# Fitting a helix to an Hpt domain

The site on this Hpt domain-containing protein from Thiospirochaeta perfilievii poses a problem of mixed chemistry. Acidic side chains lie beside a hydrophobic stretch bordered by polar groups, and a binder must cover the oily surface without stranding charges away from water.

Target: MEIMNISAFLEEMDNDYDDVNMIVTEFSESIKIQLQNMLEQLGRGDFTTLSREAHSIKGGARNVMAPRLESAAENLEFAAKDFNQNNIKKSLNNLSEEFLVFNKFITENLYINH

The starting design, an 88-residue minibinder, meets the site with its first helix: DEDEEREKEYRKYRKQKIIAIFRIMRLEQKISQINRMIDENNDSSNDSSNDEVIVEILEAFKEELEEELKMIKEELEELKEILEELEE

Predicted structure:
């Protein structure tokens, strides 16, 4: 499973590098905030709101063609819908790790000329 | 050629759809952050007059974002319909 299909996403965005860079940067910044929110939601047992955050990340990952990140977010969404606290902790840690992989990948492949 | 023109039109609207999706995601995140700030100020037992002014400012900003969100969600639904027609 690939980190991100950049060539396919660029083609969908009509090879507009400026829009592609803007979207992936904003998506990355959104995920940072959402991970912080989900840690708070886990701590207070708000798994319904946590599931909605994971759902949002899943949709964004699908749209930028990032299947590893999408799969990690989907697992977390399902764990939260199932109210399985141990699986939520595991899935949130995995999503955080996949986000770091994704963020490094876009930095190396989309921001390289910065 | 009709097929090339249709594909060009499809890519144009697909790009706009993707942009709208991420604008919605960003707006929803901003609204969520504002709601947390409102909740924090409403839970305070300190200076209630300052908390009321802060909440009023946050509520006004939130309303502005919710109006923008509604407009972009309507745009997204229109884009989805256009893309479905182009796919046949």
């Amino acid at each position: 499973m690939e980190i991100m299909n950049i060539s396919a996403f660029l083609e969908e965005m009509d090879n507009d590098y400026d829009d592609v860079n803007m979207i992936v940067t904003e998506f990355s910044e959104s995920i940072k905030i959402q991970l912080q929110n989900m840690l708070e939601q886990l701590g207070r047992g708000d798994f319904t709101t946590l599931s909605r955050e994971a759902h949002s990340i899943k949709g964004g990952a699908r749209n930028v063609m990032a299947p590893r990140l999408e799969s990690a977010a989907e697992n977390l969404e399902f764990a939260a819908k199932d109210f399985n606290q141990n699986n939520i902790k595991k899935s949130l840690n995995n999503l955080s790790e996949e986000f770091l992989v994704f963020n490094k990948f876009i930095t190396e492949n989309l921001y390289i000329n910065h | 050629d009709e097929d090339e023109e249709r594909e060009k039109e499809y890519r144009k609207y697909r790009k706009q759809k993707i942009i709208a999706i991420f604008r919605i995601m960003r707006l929803e995140q901003k609204i969520s952050q504002i709601n947390r700030m409102i909740d924090e100020n409403n839970d305070s037992s300190n200076d209630s007059s300052n908390d009321e002014v802060i909440v009023e400012i946050l509520e006004a900003f939130k309303e502005e974002l919710e109006e923008e969100l509604k407009m972009i969600k309507e745009e997204l639904e229109e884009l989805k319909e256009i893309l479905e027609e182009l796919e046949e």

All structures and binding outcomes here are computer predictions, not measurements. Every substitution is in the binder, and each mutant is compared with the baseline, the best design so far.

## The acidic patch and its neighbours

Problem: Changing arginine 14 to leucine, methionine 25 to leucine and arginine 36 to serine would impair recognition of the target. True?

Solution: True, predicted recognition is badly impaired. In the baseline, Arg14 forms a salt bridge with target Glu12, Met25 rests on target Phe27, and Arg36 only grazes target Asn37 and Glu40. The mutant has no reliable placement, and the three effects cannot be separated here.

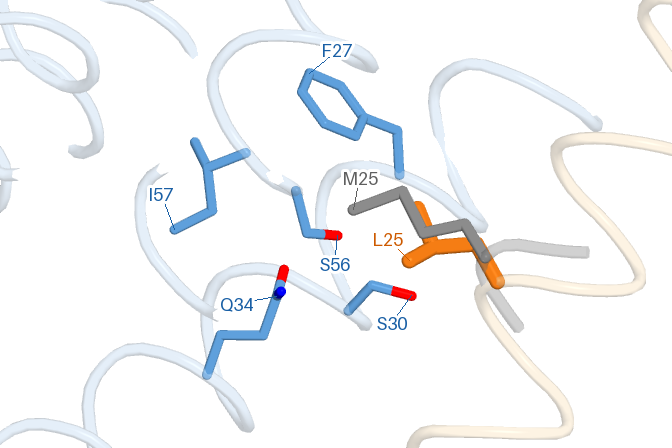
Methionine 25 to leucine near target Phe27, Ser30 and Ile57, with the old side chain gray, the new one orange and target residues blue. Only one of the repeated predictions is pictured each time, with dashes for its possible hydrogen bonds; the text counts only contacts that most of the models share.

Problem: Is the lysine 15 to tyrosine mutant expected to keep, gain or lose binding?

Solution: It is likely to lose binding. Lys15 lies against target Met13 and pairs with target Asp16 and Asp19. The mutant's position is uncertain, but a neutral ring presumably cannot replace a charge shared between two carboxylates.

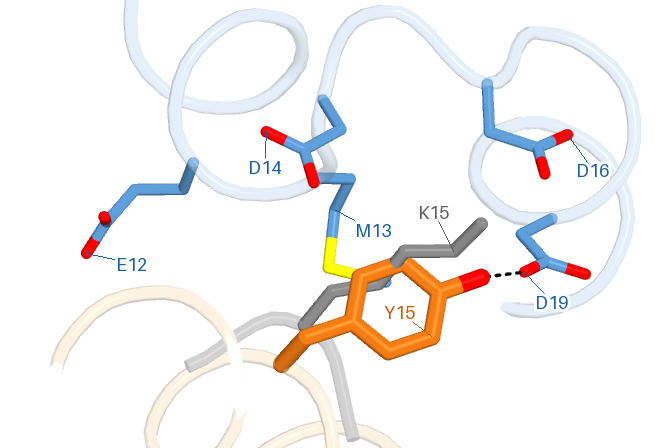
Lysine 15 to tyrosine near target Met13, Asp16 and Asp19.

Problem: Is arginine 14 to leucine, alone, harmful or helpful?

Solution: Very harmful, the prediction suggests, with no dependable complex. Leucine can offer packing but no salt bridge to target Glu12, so the charge probably matters. This substitution could suffice to explain the first mutant's loss.

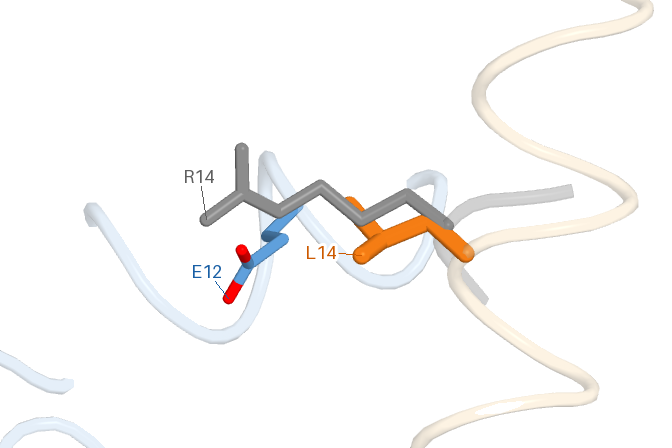
Arginine 14 to leucine beside target Glu12.

Problem: Can I order glutamine 29 to tyrosine without worrying about losing binding?

Solution: No, predicted binding drops. Gln29 hydrogen-bonds to target Ser30 and lies against target Ile33. The model cannot settle the mutant in place, perhaps because a rigid ring is too bulky here.

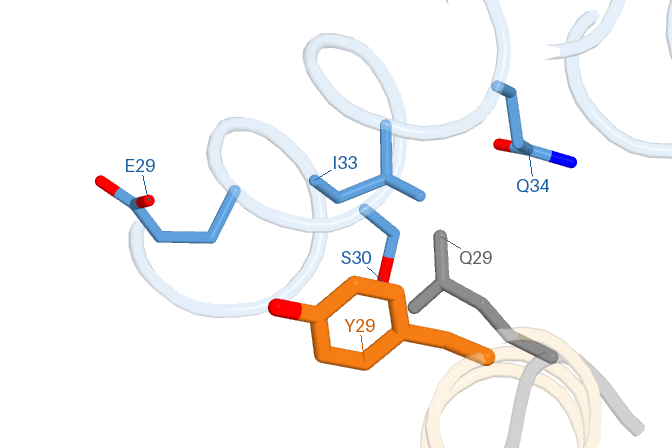
Glutamine 29 to tyrosine near target Ser30, Ile33 and Gln34.

Problem: Identify the impact of isoleucine 18 to alanine on binding strength.

Solution: Computed strength decreases sharply, and no clear arrangement emerges. Ile18 covers target Phe9, Glu12 and Met13, a span that a lone methyl group probably cannot reach.

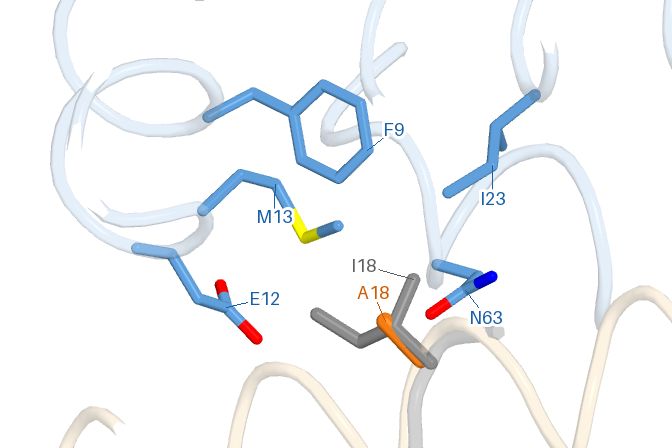
Isoleucine 18 to alanine near target Phe9, Glu12 and Met13.

Problem: Which way does binding move with arginine 14 to alanine, isoleucine 18 to lysine and arginine 36 to alanine?

Solution: Downward: modelled binding deteriorates. The mutant gives up the bridge to target Glu12 and puts a charge where Ile18 meets hydrophobic target residues. Without a trustworthy structure, it is unclear why the loss is milder than for the single substitutions at 14 and 18.

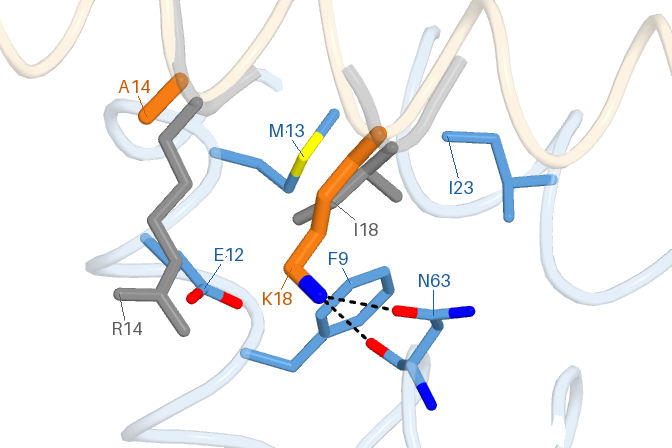
Isoleucine 18 to lysine and arginine 14 to alanine near target Phe9, Glu12 and Met13.

## The hydrophobic centre and its borders

Problem: Changing isoleucine 21 to leucine would impair recognition. True?

Solution: True, recognition is predicted to weaken, and the placement becomes doubtful. Ile21 leans on target Asn63. Leucine is the same size, so branching next to the backbone may matter, though that contact does not explain the loss.

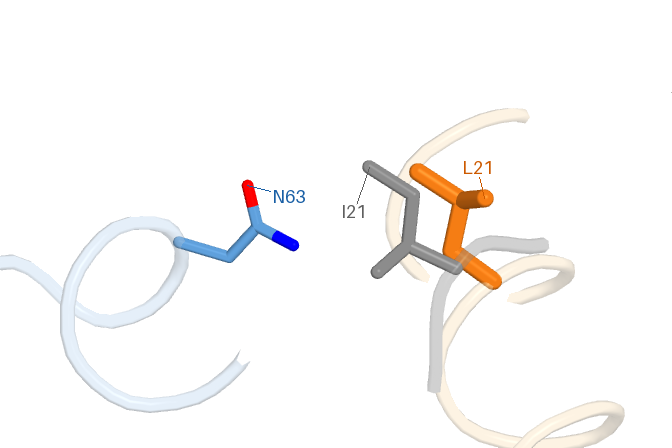
Isoleucine 21 to leucine beside target Asn63.

Problem: Should phenylalanine 22 to isoleucine keep, gain or lose binding?

Solution: It is predicted to gain a great deal, and becomes the baseline. Phe22 sits against target Ile23, Phe27, Gly60, Asn63 and Val64. Ile22 keeps this hydrophobic seat, trading Asn63 for target Glu26. Meanwhile, binder Ile19 reaches target Asp19 and Ile23, and binder Met25 reaches target Ser30. The smaller side chain plausibly lets the helix settle closer.

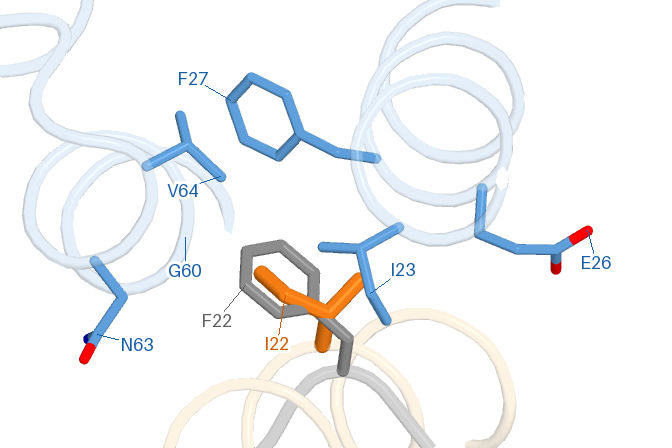
Phenylalanine 22 to isoleucine among target Ile23, Phe27, Gly60 and Val64.

Problem: Is combining lysine 15 to arginine, isoleucine 18 to serine and glutamine 29 to methionine harmful or helpful?

Solution: Strongly harmful in the model, which finds no convincing fit. Arginine keeps the charge facing target Asp16 and Asp19, while methionine replaces an amide beside target Ser30, Ile33 and Gln34. Ser18 is a suspect because, like alanine, it seems too short to cover target Met13, but its effect is not isolated.

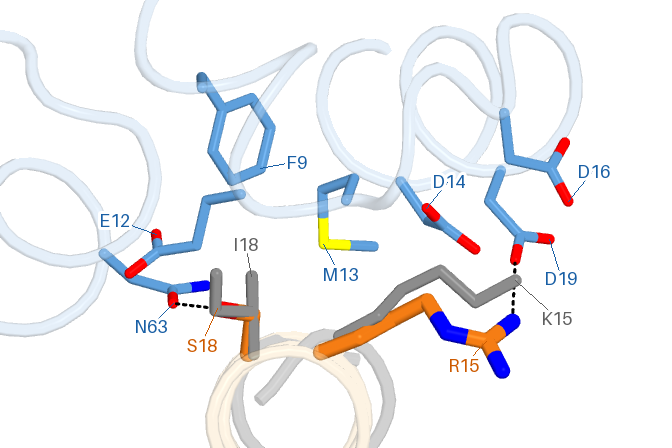
Lysine 15 to arginine and isoleucine 18 to serine near target Met13, Asp16 and Asp19.

Problem: Can I safely order isoleucine 22 to leucine?

Solution: No, expected binding falls steeply, leaving the complex ill-defined. Leucine is similarly hydrophobic but branches farther from the backbone. The hollow around target Ile23, Phe27 and Val64 therefore appears to select for shape.

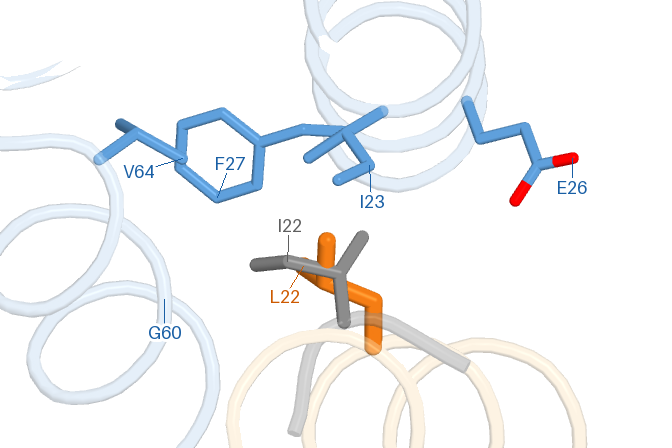
Isoleucine 22 to leucine among target Ile23, Phe27, Gly60 and Val64.

Problem: How does glutamine 29 to alanine affect binding strength?

Solution: Predicted strength increases, and this mutant is the new baseline. Gln29 now lies against target Ser30, Ile33 and Gln34. Ala29 retains the last two and adds a backbone hydrogen bond to target Asn37. Binder Ile18 regains target Phe9 and binder Arg23 pairs with target Glu26, replacing binder Arg26. Together with the tyrosine result, this suggests a tight space suited to a small, helix-favoring residue.

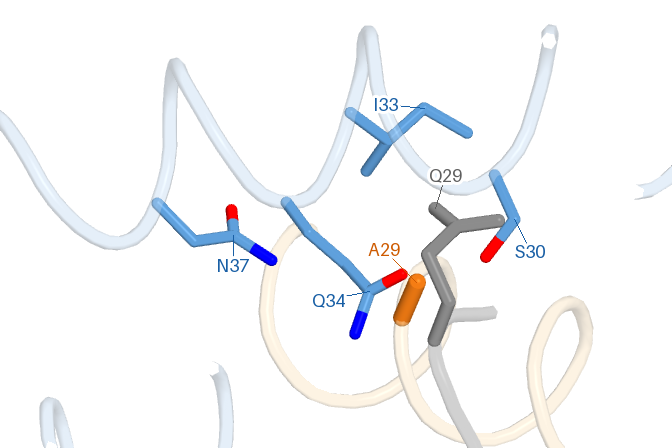
Glutamine 29 to alanine near target Ile33, Gln34 and Asn37.

Problem: For isoleucine 19 to valine, indicate the direction of any change in binding.

Solution: Downward, by the computation. Ile19 touches both Met13 and Ile23 of the target, whereas Val19 reaches only Ile23. The missing carbon probably leaves a gap.

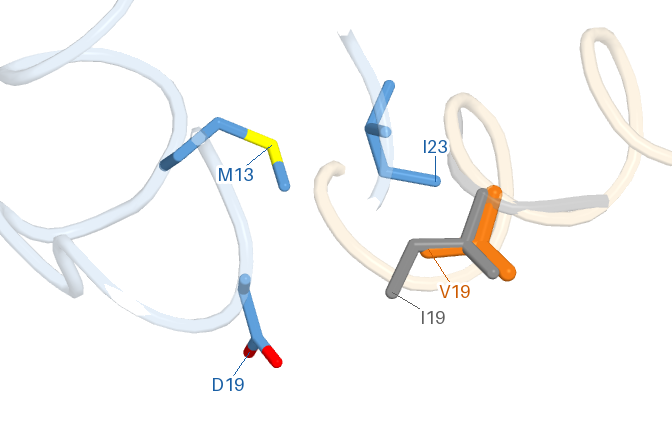
Isoleucine 19 to valine near target Met13 and Ile23.

## The flanks and the polar rim

Problem: Changing isoleucine 21 to valine, serine 32 to glycine and glutamate 40 to arginine would impair recognition. True?

Solution: Not true; predicted recognition stays about level, and the baseline stands. Val21 still meets target Asn63, consistent with a preference for branching near the backbone. Gly32 forfeits a hydrogen bond to target Glu53. Arg40 removes a like-charge pairing with target Glu40 but hardly touches it. Elsewhere, binder Glu28 bonds to target Ser56 while binder Arg14 loses its bridge, so gains and losses may cancel.

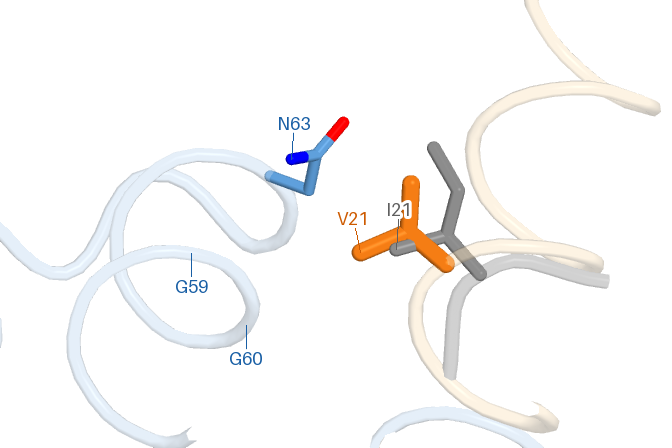
Isoleucine 21 to valine near target Gly59, Gly60 and Asn63.

Problem: With arginine 11 to isoleucine, isoleucine 19 to leucine and arginine 23 to phenylalanine, is binding expected to hold, rise or fall?

Solution: It is expected to fall. Ile11 and Phe23 replace salt bridges to target Asp14 and Glu26 with packing, Phe23 also reaching target Met22. Leu19, like valine, misses target Met13. Any of these could contribute.

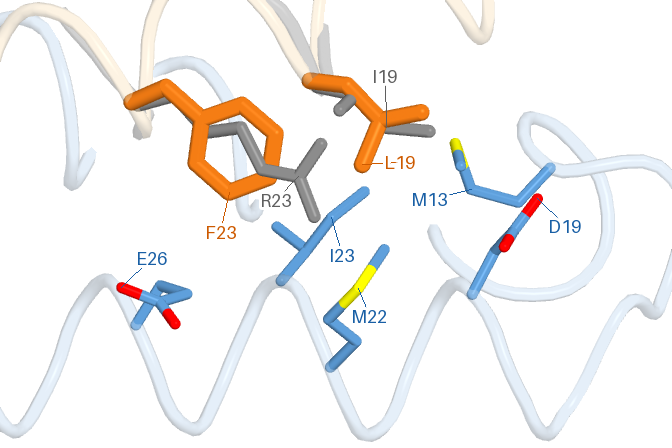
Isoleucine 19 to leucine and arginine 23 to phenylalanine near target Met13, Met22, Ile23 and Glu26.

Problem: Is combining isoleucine 22 to phenylalanine, arginine 23 to threonine and arginine 36 to aspartate harmful or helpful?

Solution: Very harmful, as modelled. Phe22 resumes its earlier contacts, while binder Ile19 loses target Met13 and binder Ile21 loses target Asn63. Thr23 abandons target Glu26. Asp36 trades a hydrogen bond to target Asn37 for a salt bridge to target Arg44. Given the earlier single substitution, the returning ring is a likely contributor.

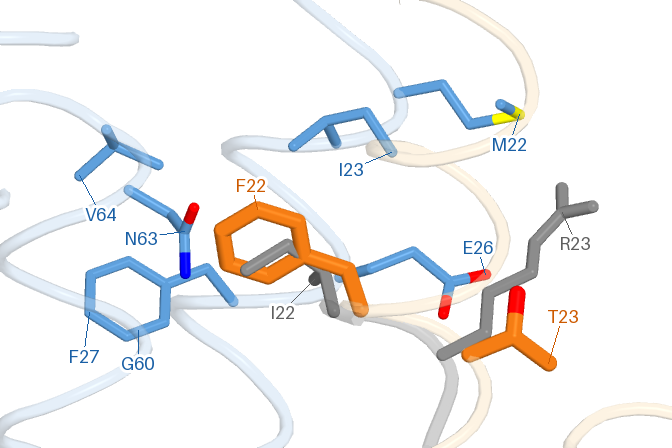
Isoleucine 22 to phenylalanine and arginine 23 to threonine near target Ile23, Glu26 and Phe27.

Problem: Can I order isoleucine 18 to histidine, serine 32 to glycine and arginine 36 to asparagine without fear of losing binding?

Solution: Yes, the model expects binding to improve, and all three are carried forward. His18 still covers target Phe9, Glu12 and Met13, and adds hydrogen bonds to target Glu12 and Asn63. Its ring seems to supply both bulk and polarity. Gly32 again releases target Glu53, while Asn36 bonds to the backbone of target Asn37 and rests on target Glu40. No mutant separates their contributions.

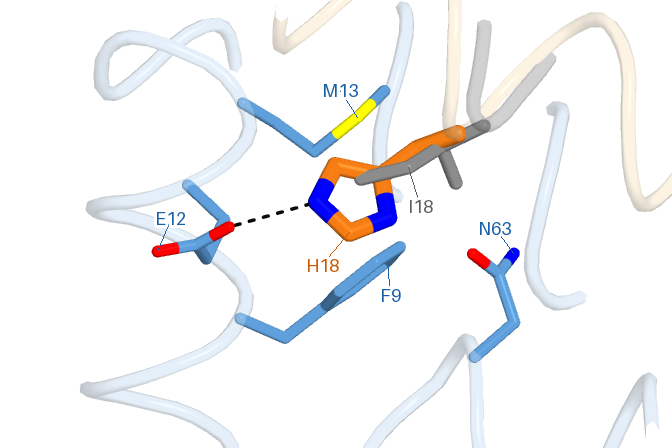
Isoleucine 18 to histidine among target Phe9, Glu12, Met13 and Asn63.

## The whole interface

This mutant is the best overall, with a confidently modelled interface and far better predicted binding than the start. It carries His18, Ile22, Ala29, Gly32 and Asn36.

Final design: DEDEEREKEYRKYRKQKHIAIIRIMRLEAKIGQINNMIDENNDSSNDSSNDEVIVEILEAFKEELEEELKMIKEELEELKEILEELEE

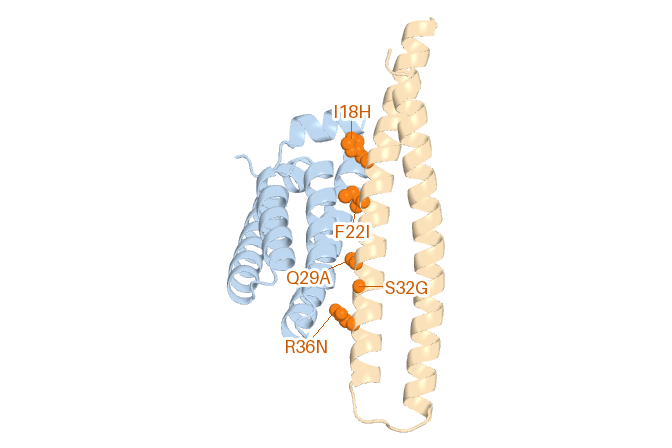
The final complex, with the target pale blue, the binder pale orange and side chains that differ from the start as orange spheres.

The predictions favor positive charges at binder positions 14 and 15, facing target Glu12, Asp16 and Asp19, with binder Arg11 retained beside target Asp14. In the centre they favor isoleucine at 22 against target Ile23, Phe27 and Val64, isoleucine at 19 to reach target Met13, and isoleucine or perhaps valine at 21. Position 18 appears to need enough bulk to cover target Phe9 and Met13, with histidine also offering hydrogen bonds, while 29 does best with alanine.

They disfavor removing the charge at 14 or 15, short side chains at 18, valine at 19, leucine at 21 or 22, phenylalanine at 22 and tyrosine at 29.